# Mutating a nanobody against a leucine-rich repeat protein

The target was a leucine-rich repeat domain-containing protein from Emiliania huxleyi.

Target sequence: MERWEGGEEEEEEGEEEGEEEEGPAYPIDEGGHALVPNGVIALEGGAFYECSTLTSITLPDSLTAIGDEAFNGCDYLTAVTLPDSLASISERAFGGCSALTSLTLPDSLTSGGGCRL

Starting nanobody, numbered sequentially like the target: QVQLVESGGGLVQPGGSLRLSCAASGFTISSYFVGWFRQDPGKEREFVAALFELLGLYAYADSVKGRFTISRDNAKNTLYLQMNNPKPEDTAVYYCARNSPGTFSRDTDSADYWGQGTQVTVSS

All structures and effects on binding described here were computed, not measured.

1. L57N, in CDR2, was predicted to diminish binding greatly. Leu57 had packed against the target's Leu100, whereas asparagine made a hydrogen bond to the backbone of the target's Phe94. The two side chains are similar in size, so a polar amide was probably a poor substitute for a hydrophobic contact. The starting design remained the current lead.

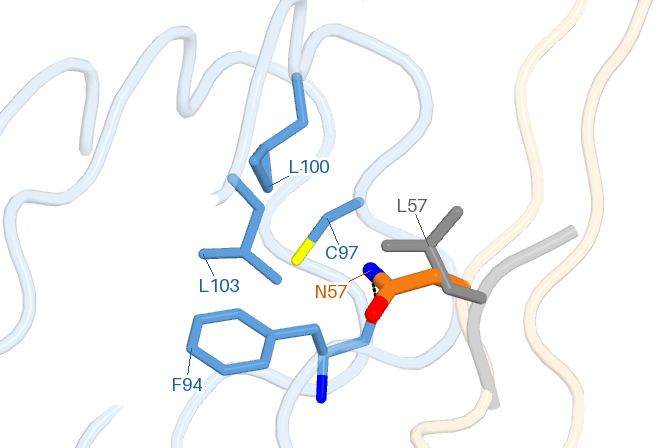
L57N near target Phe94, Cys97, Leu100 and Leu103, with the old side chain in gray, the new one in orange and target residues in blue. Here and below, any dashes link polar atoms that lie close in one sampled model; the description keeps to bonds found in a majority of the models.

2. L57A with S105K was predicted to bind more weakly. Ala57 no longer reached the target's Leu100 and only grazed Phe94, while Lys105 in CDR3, like serine, lay at the fringe of target Thr101 and Ser102. Packing on target Leu103 passed from the binder's Phe104 to its Phe33. Losing the leucine was a plausible cause, although the mutations were not separated.

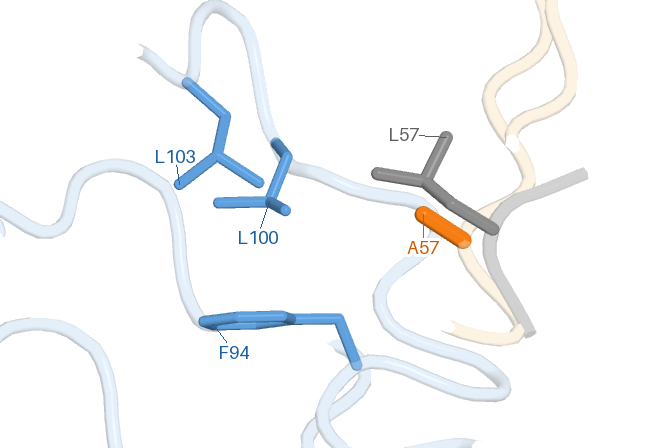
L57A with target Phe94, Leu100 and Leu103.

3. S105M alone was predicted to be harmful. Methionine packed against the target's Ser102, which the original serine had only brushed. This added contact did not explain the decline, but it showed that touching more of the target need not improve a design.

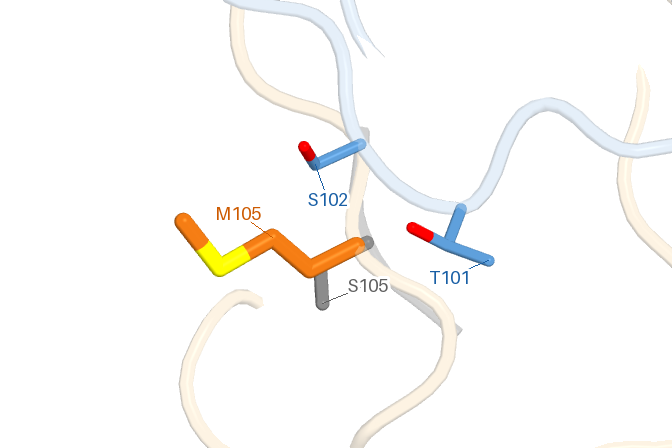
S105M beside target Thr101 and Ser102.

4. The pair S31N and R106V was expected to hurt binding. In CDR1, Asn31 kept the backbone hydrogen bond to target Cys115 but lost serine's packing on Gly114. In CDR3, Val106 preserved the packing and backbone bond with target Thr101, but could not replace arginine's hydrogen bonds to the backbone of Ser98 and Leu100. Either loss could have contributed.

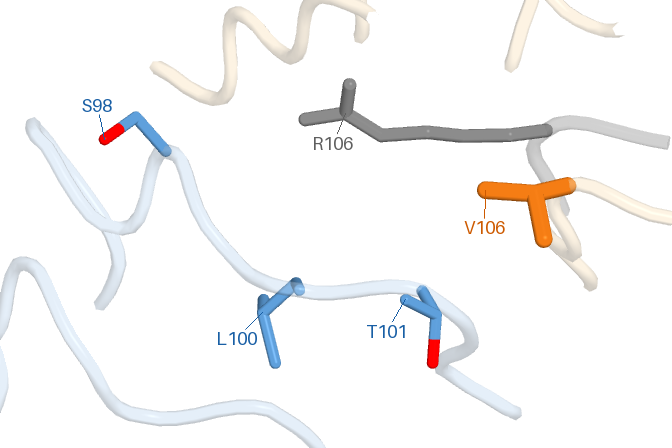
R106V with target Ser98, Leu100 and Thr101.

5. S31R with G102F was predicted to be severely damaging. The model could not place this variant reliably, so its contacts were unknown. Ser31 had lain against the target's Gly114 and Cys115, and Gly102 in CDR3 had bonded backbone to backbone with target Leu105. Such close approaches may leave little room for large side chains.

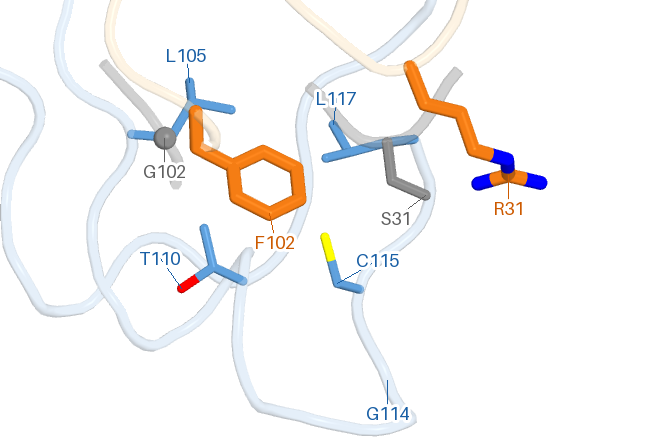
G102F and S31R among target Leu105, Thr110, Gly114, Cys115 and Leu117.

6. Y32H with L55S was predicted to bind far more weakly, and its position on the target was uncertain. Tyr32 in CDR1 had packed on target Gly113 and Gly114 and hydrogen-bonded to the Gly113 backbone. Leu55 in CDR2 had packed among target Ile89, Phe94 and Leu117, with backbone bonds to Ala93 and Phe94. A small, polar serine would fill that hydrophobic site poorly, though the histidine may also have mattered.

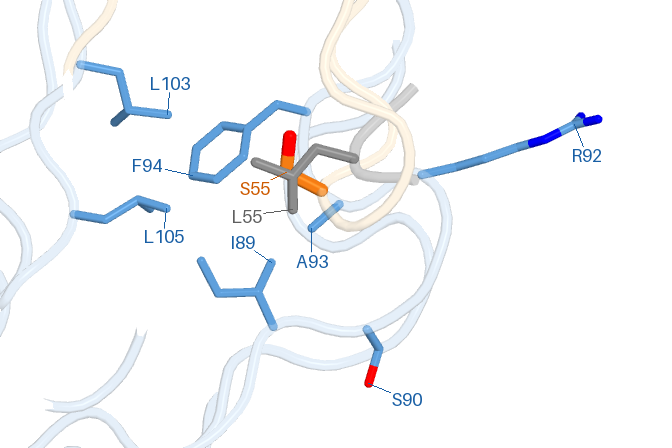
L55S with nearby target residues, including Ile89, Ala93, Phe94 and Leu103.

7. Y32R with Y58H was predicted to boost binding. Arg32 kept a hydrogen bond to the backbone of target Gly113 without tyrosine's packing. His58 in CDR2 lightly touched target Cys97 and Ser98, where tyrosine had made no stable contact. Elsewhere, the binder's Phe33 packed on target Leu103, its Leu57 packed on Cys97, and its Tyr60 gained a backbone bond to Ser98. The benefit may have come from this closer seating, and neither mutation could be credited alone. The variant became the current lead.

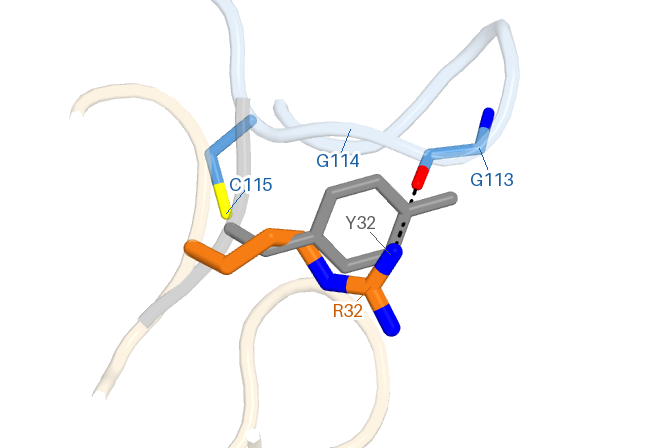
Y32R beside target Gly113, Gly114 and Cys115.

8. R106V, now on its own, was predicted to diminish binding sharply. Valine again held on to target Thr101, but arginine's hydrogen bonds to the backbone of Ser98, Ala99 and Leu100 disappeared. The binder also lost contacts from Ser31 to target Cys115, Arg32 to Gly113 and Leu57 to Cys97. Arginine's long side chain can donate hydrogen bonds to neighboring carbonyls, and here it appeared to steady the wider interface.

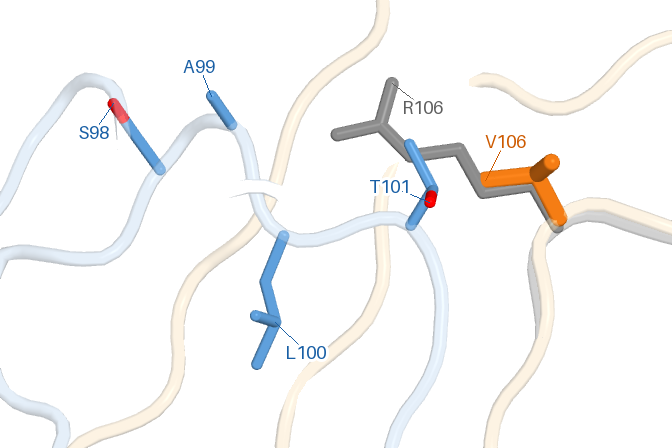
R106V with target Ser98, Ala99, Leu100 and Thr101.

9. F52I with L54I, both in CDR2, was predicted to be very harmful, and no dependable bound arrangement emerged. Phe52 had packed on the target's Leu105, Cys115 and Leu117, and Leu54 on Leu117. Isoleucine is also hydrophobic but branches next to the backbone, so shape probably mattered at one or both positions.

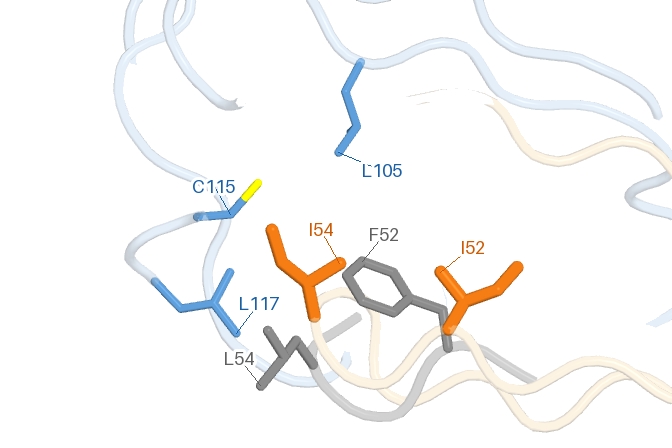
L54I and F52I near target Leu105, Cys115 and Leu117.

10. R32T with G56S was predicted to bind more weakly than the current lead. Thr32 lost the hydrogen bond to target Gly113. In CDR2, Gly56 had skimmed target Arg92 and Phe94 to Gly96, whereas serine hydrogen-bonded to the backbone of Glu91. Meanwhile the binder's Leu55 lost its backbone bonds to target Ala93 and Gly95, suggesting that the new bonding came at the expense of the loop's existing fit.

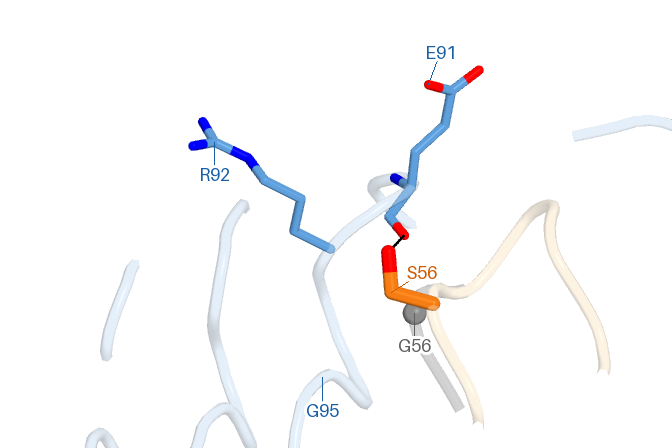
G56S with target Glu91, Arg92 and Gly95.

11. L54F was predicted to be advantageous. Leucine had packed only on the target's Leu117. Phenylalanine kept that contact, extended across Ser90 and Glu91, and made a backbone hydrogen bond to Arg92. The broad ring probably covered this surface better, outweighing the loss of packing between binder Leu57 and target Cys97. The mutation was carried into the current lead.

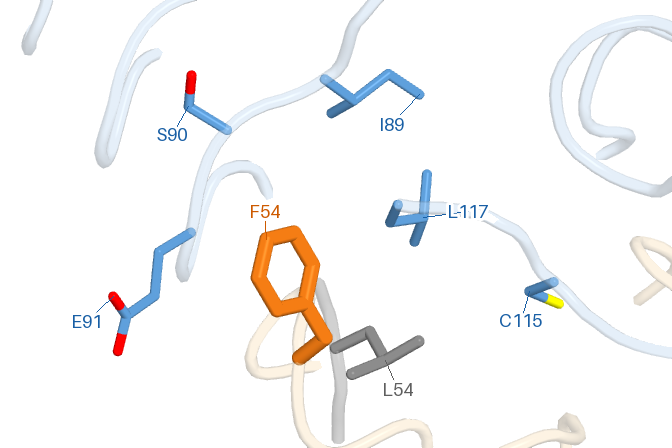
L54F among target Ile89, Ser90, Glu91, Cys115 and Leu117.

12. S31D with N99F was predicted to bind more tightly. Asp31 gave up serine's backbone bond to target Cys115 and made only glancing contact, while position 99 in CDR3 had no stable target contact before or after. The gains lay elsewhere: binder Gly56 and His58 formed backbone bonds to target Gly96, and binder Thr103 bonded to the backbone of target Leu103, although Leu55 lost its bond to target Ala93. An indirect effect on loop shape seemed likely. Both mutations joined the current lead.

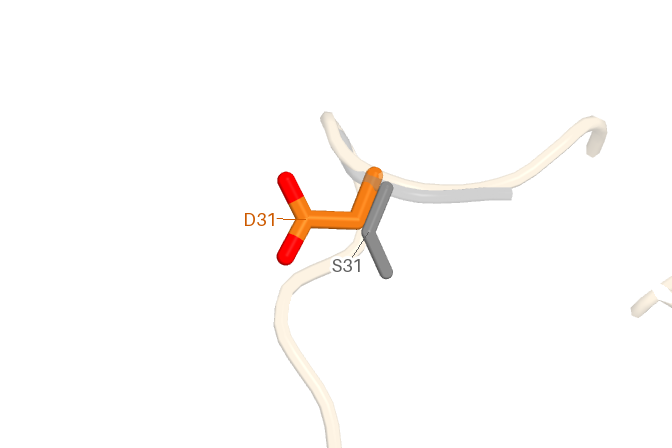
S31D, with no target residue close enough to be drawn.

13. A59M, at the end of CDR2, was expected to hurt binding. Like alanine, methionine made only slight contact with the target's Cys97, Ser98 and Leu100. Binder Leu57 gained packing on target Phe94, but binder Phe33 lost its packing on Leu103, Leu105 and Cys115. The extra bulk may have shifted the binder away from that hydrophobic patch.

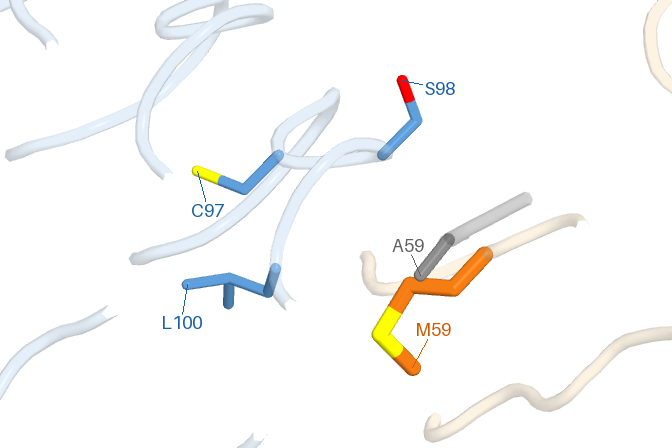
A59M near target Cys97, Ser98 and Leu100.

14. D31G with S105D was predicted to diminish binding. Gly31 restored the backbone bond to target Cys115, and Asp105 packed on target Ser102 as serine did in the current lead. Binder Leu55 also regained its bond to target Ala93, but the bonds from binder Gly56 and His58 to Gly96, and from Thr103 to Leu103, vanished. This largely undid the rearrangement seen in variant 12, which suggested that those newer bonds were the more valuable.

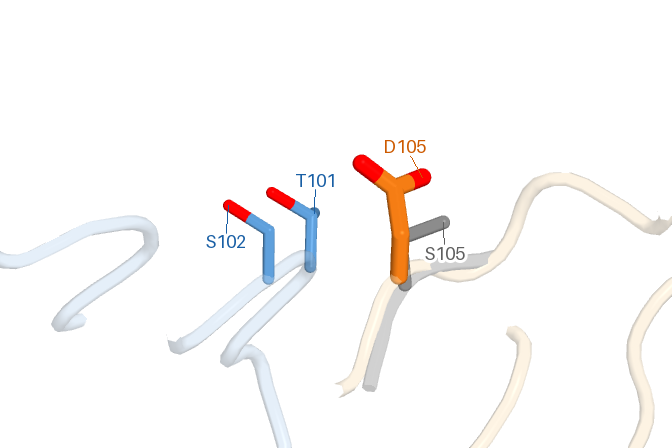
S105D beside target Thr101 and Ser102.

15. F52L with R106Q was predicted to be damaging. Leu52 still packed on target Cys115 but no longer reached Leu117. Gln106 kept the contacts with target Thr101 but, although polar, lacked arginine's bonds to the Ala99 and Leu100 backbone. The binder also lost its bonds to target Gly96 and the packing of Ser105 on Ser102, while Leu55 regained its bond to Ala93. Shorter reach at either position could have been responsible.

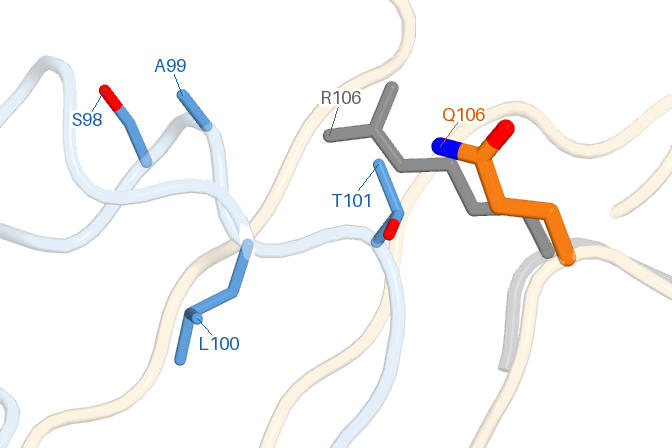
R106Q with target Ser98, Ala99, Leu100 and Thr101.

16. T103I, in CDR3, was predicted to be tolerated, with little change in binding. Threonine had hydrogen-bonded to the target's Thr104 and Leu103 backbone and packed on Thr104, whereas isoleucine made only marginal contact with them. Those interactions were apparently dispensable. The current lead kept its threonine.

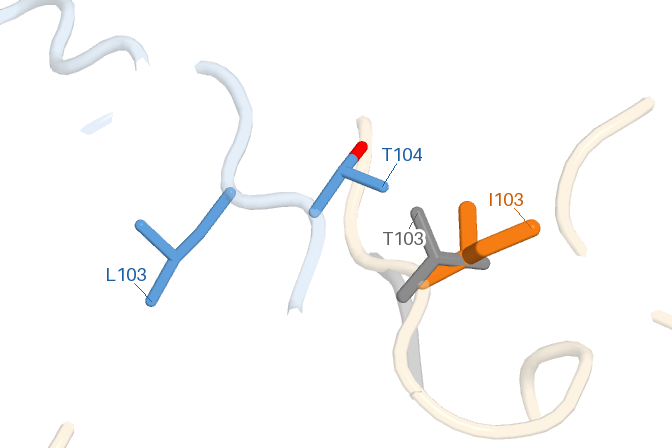
T103I beside target Leu103 and Thr104.

The best design was variant 12, which carried S31D, Y32R, L54F, Y58H and N99F. It was predicted to bind far more tightly than the starting nanobody, with a confidently modelled interface.

Final sequence: QVQLVESGGGLVQPGGSLRLSCAASGFTISDRFVGWFRQDPGKEREFVAALFEFLGLHAYADSVKGRFTISRDNAKNTLYLQMNNPKPEDTAVYYCARFSPGTFSRDTDSADYWGQGTQVTVSS

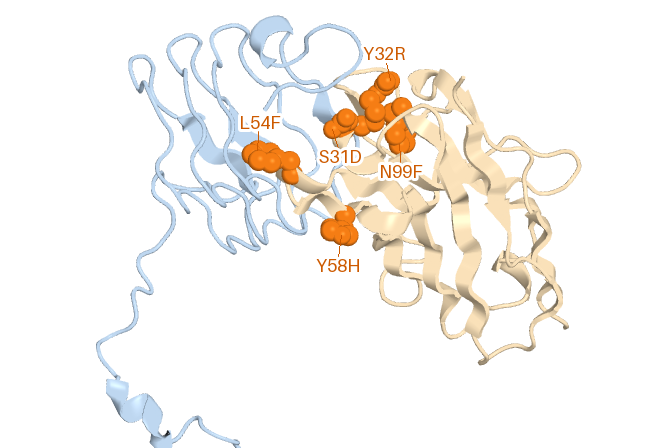
The final complex, with the target in pale blue, the binder in pale orange and side chains that differ from the start as orange spheres.

Against this target, the predictions favored a hydrophobic face bordered by hydrogen bonds to exposed backbone. The binder's Phe33 and Phe52 together covered target Leu103, Leu105, Cys115 and Leu117. Leu55 sat among target Ile89, Phe94 and Leu117, and Leu57 lay on Cys97 and Leu100. Single mutations most clearly supported an aromatic ring at binder position 54 and leucine over a polar amide at 57.

In CDR3, the binder's Gly102 and Phe104 paired with the backbone in and beside the target's strand from Ser102 to Thr104, with Phe104 adding packing. Position 106 favored arginine, which could reach the backbone of target Ala99 and Leu100. Arg32 with His58, and Asp31 with Phe99, were favored as pairs, probably through the way they seated the loops.

The predictions argued against shortening binder Arg106, replacing Leu57 with a small or polar residue, or putting methionine at 59 or 105. On the weaker evidence of paired mutations, they also favored keeping Phe52, Leu55 and the glycines at 56 and 102. A new local contact was seldom worth the loss of established packing or backbone bonds elsewhere.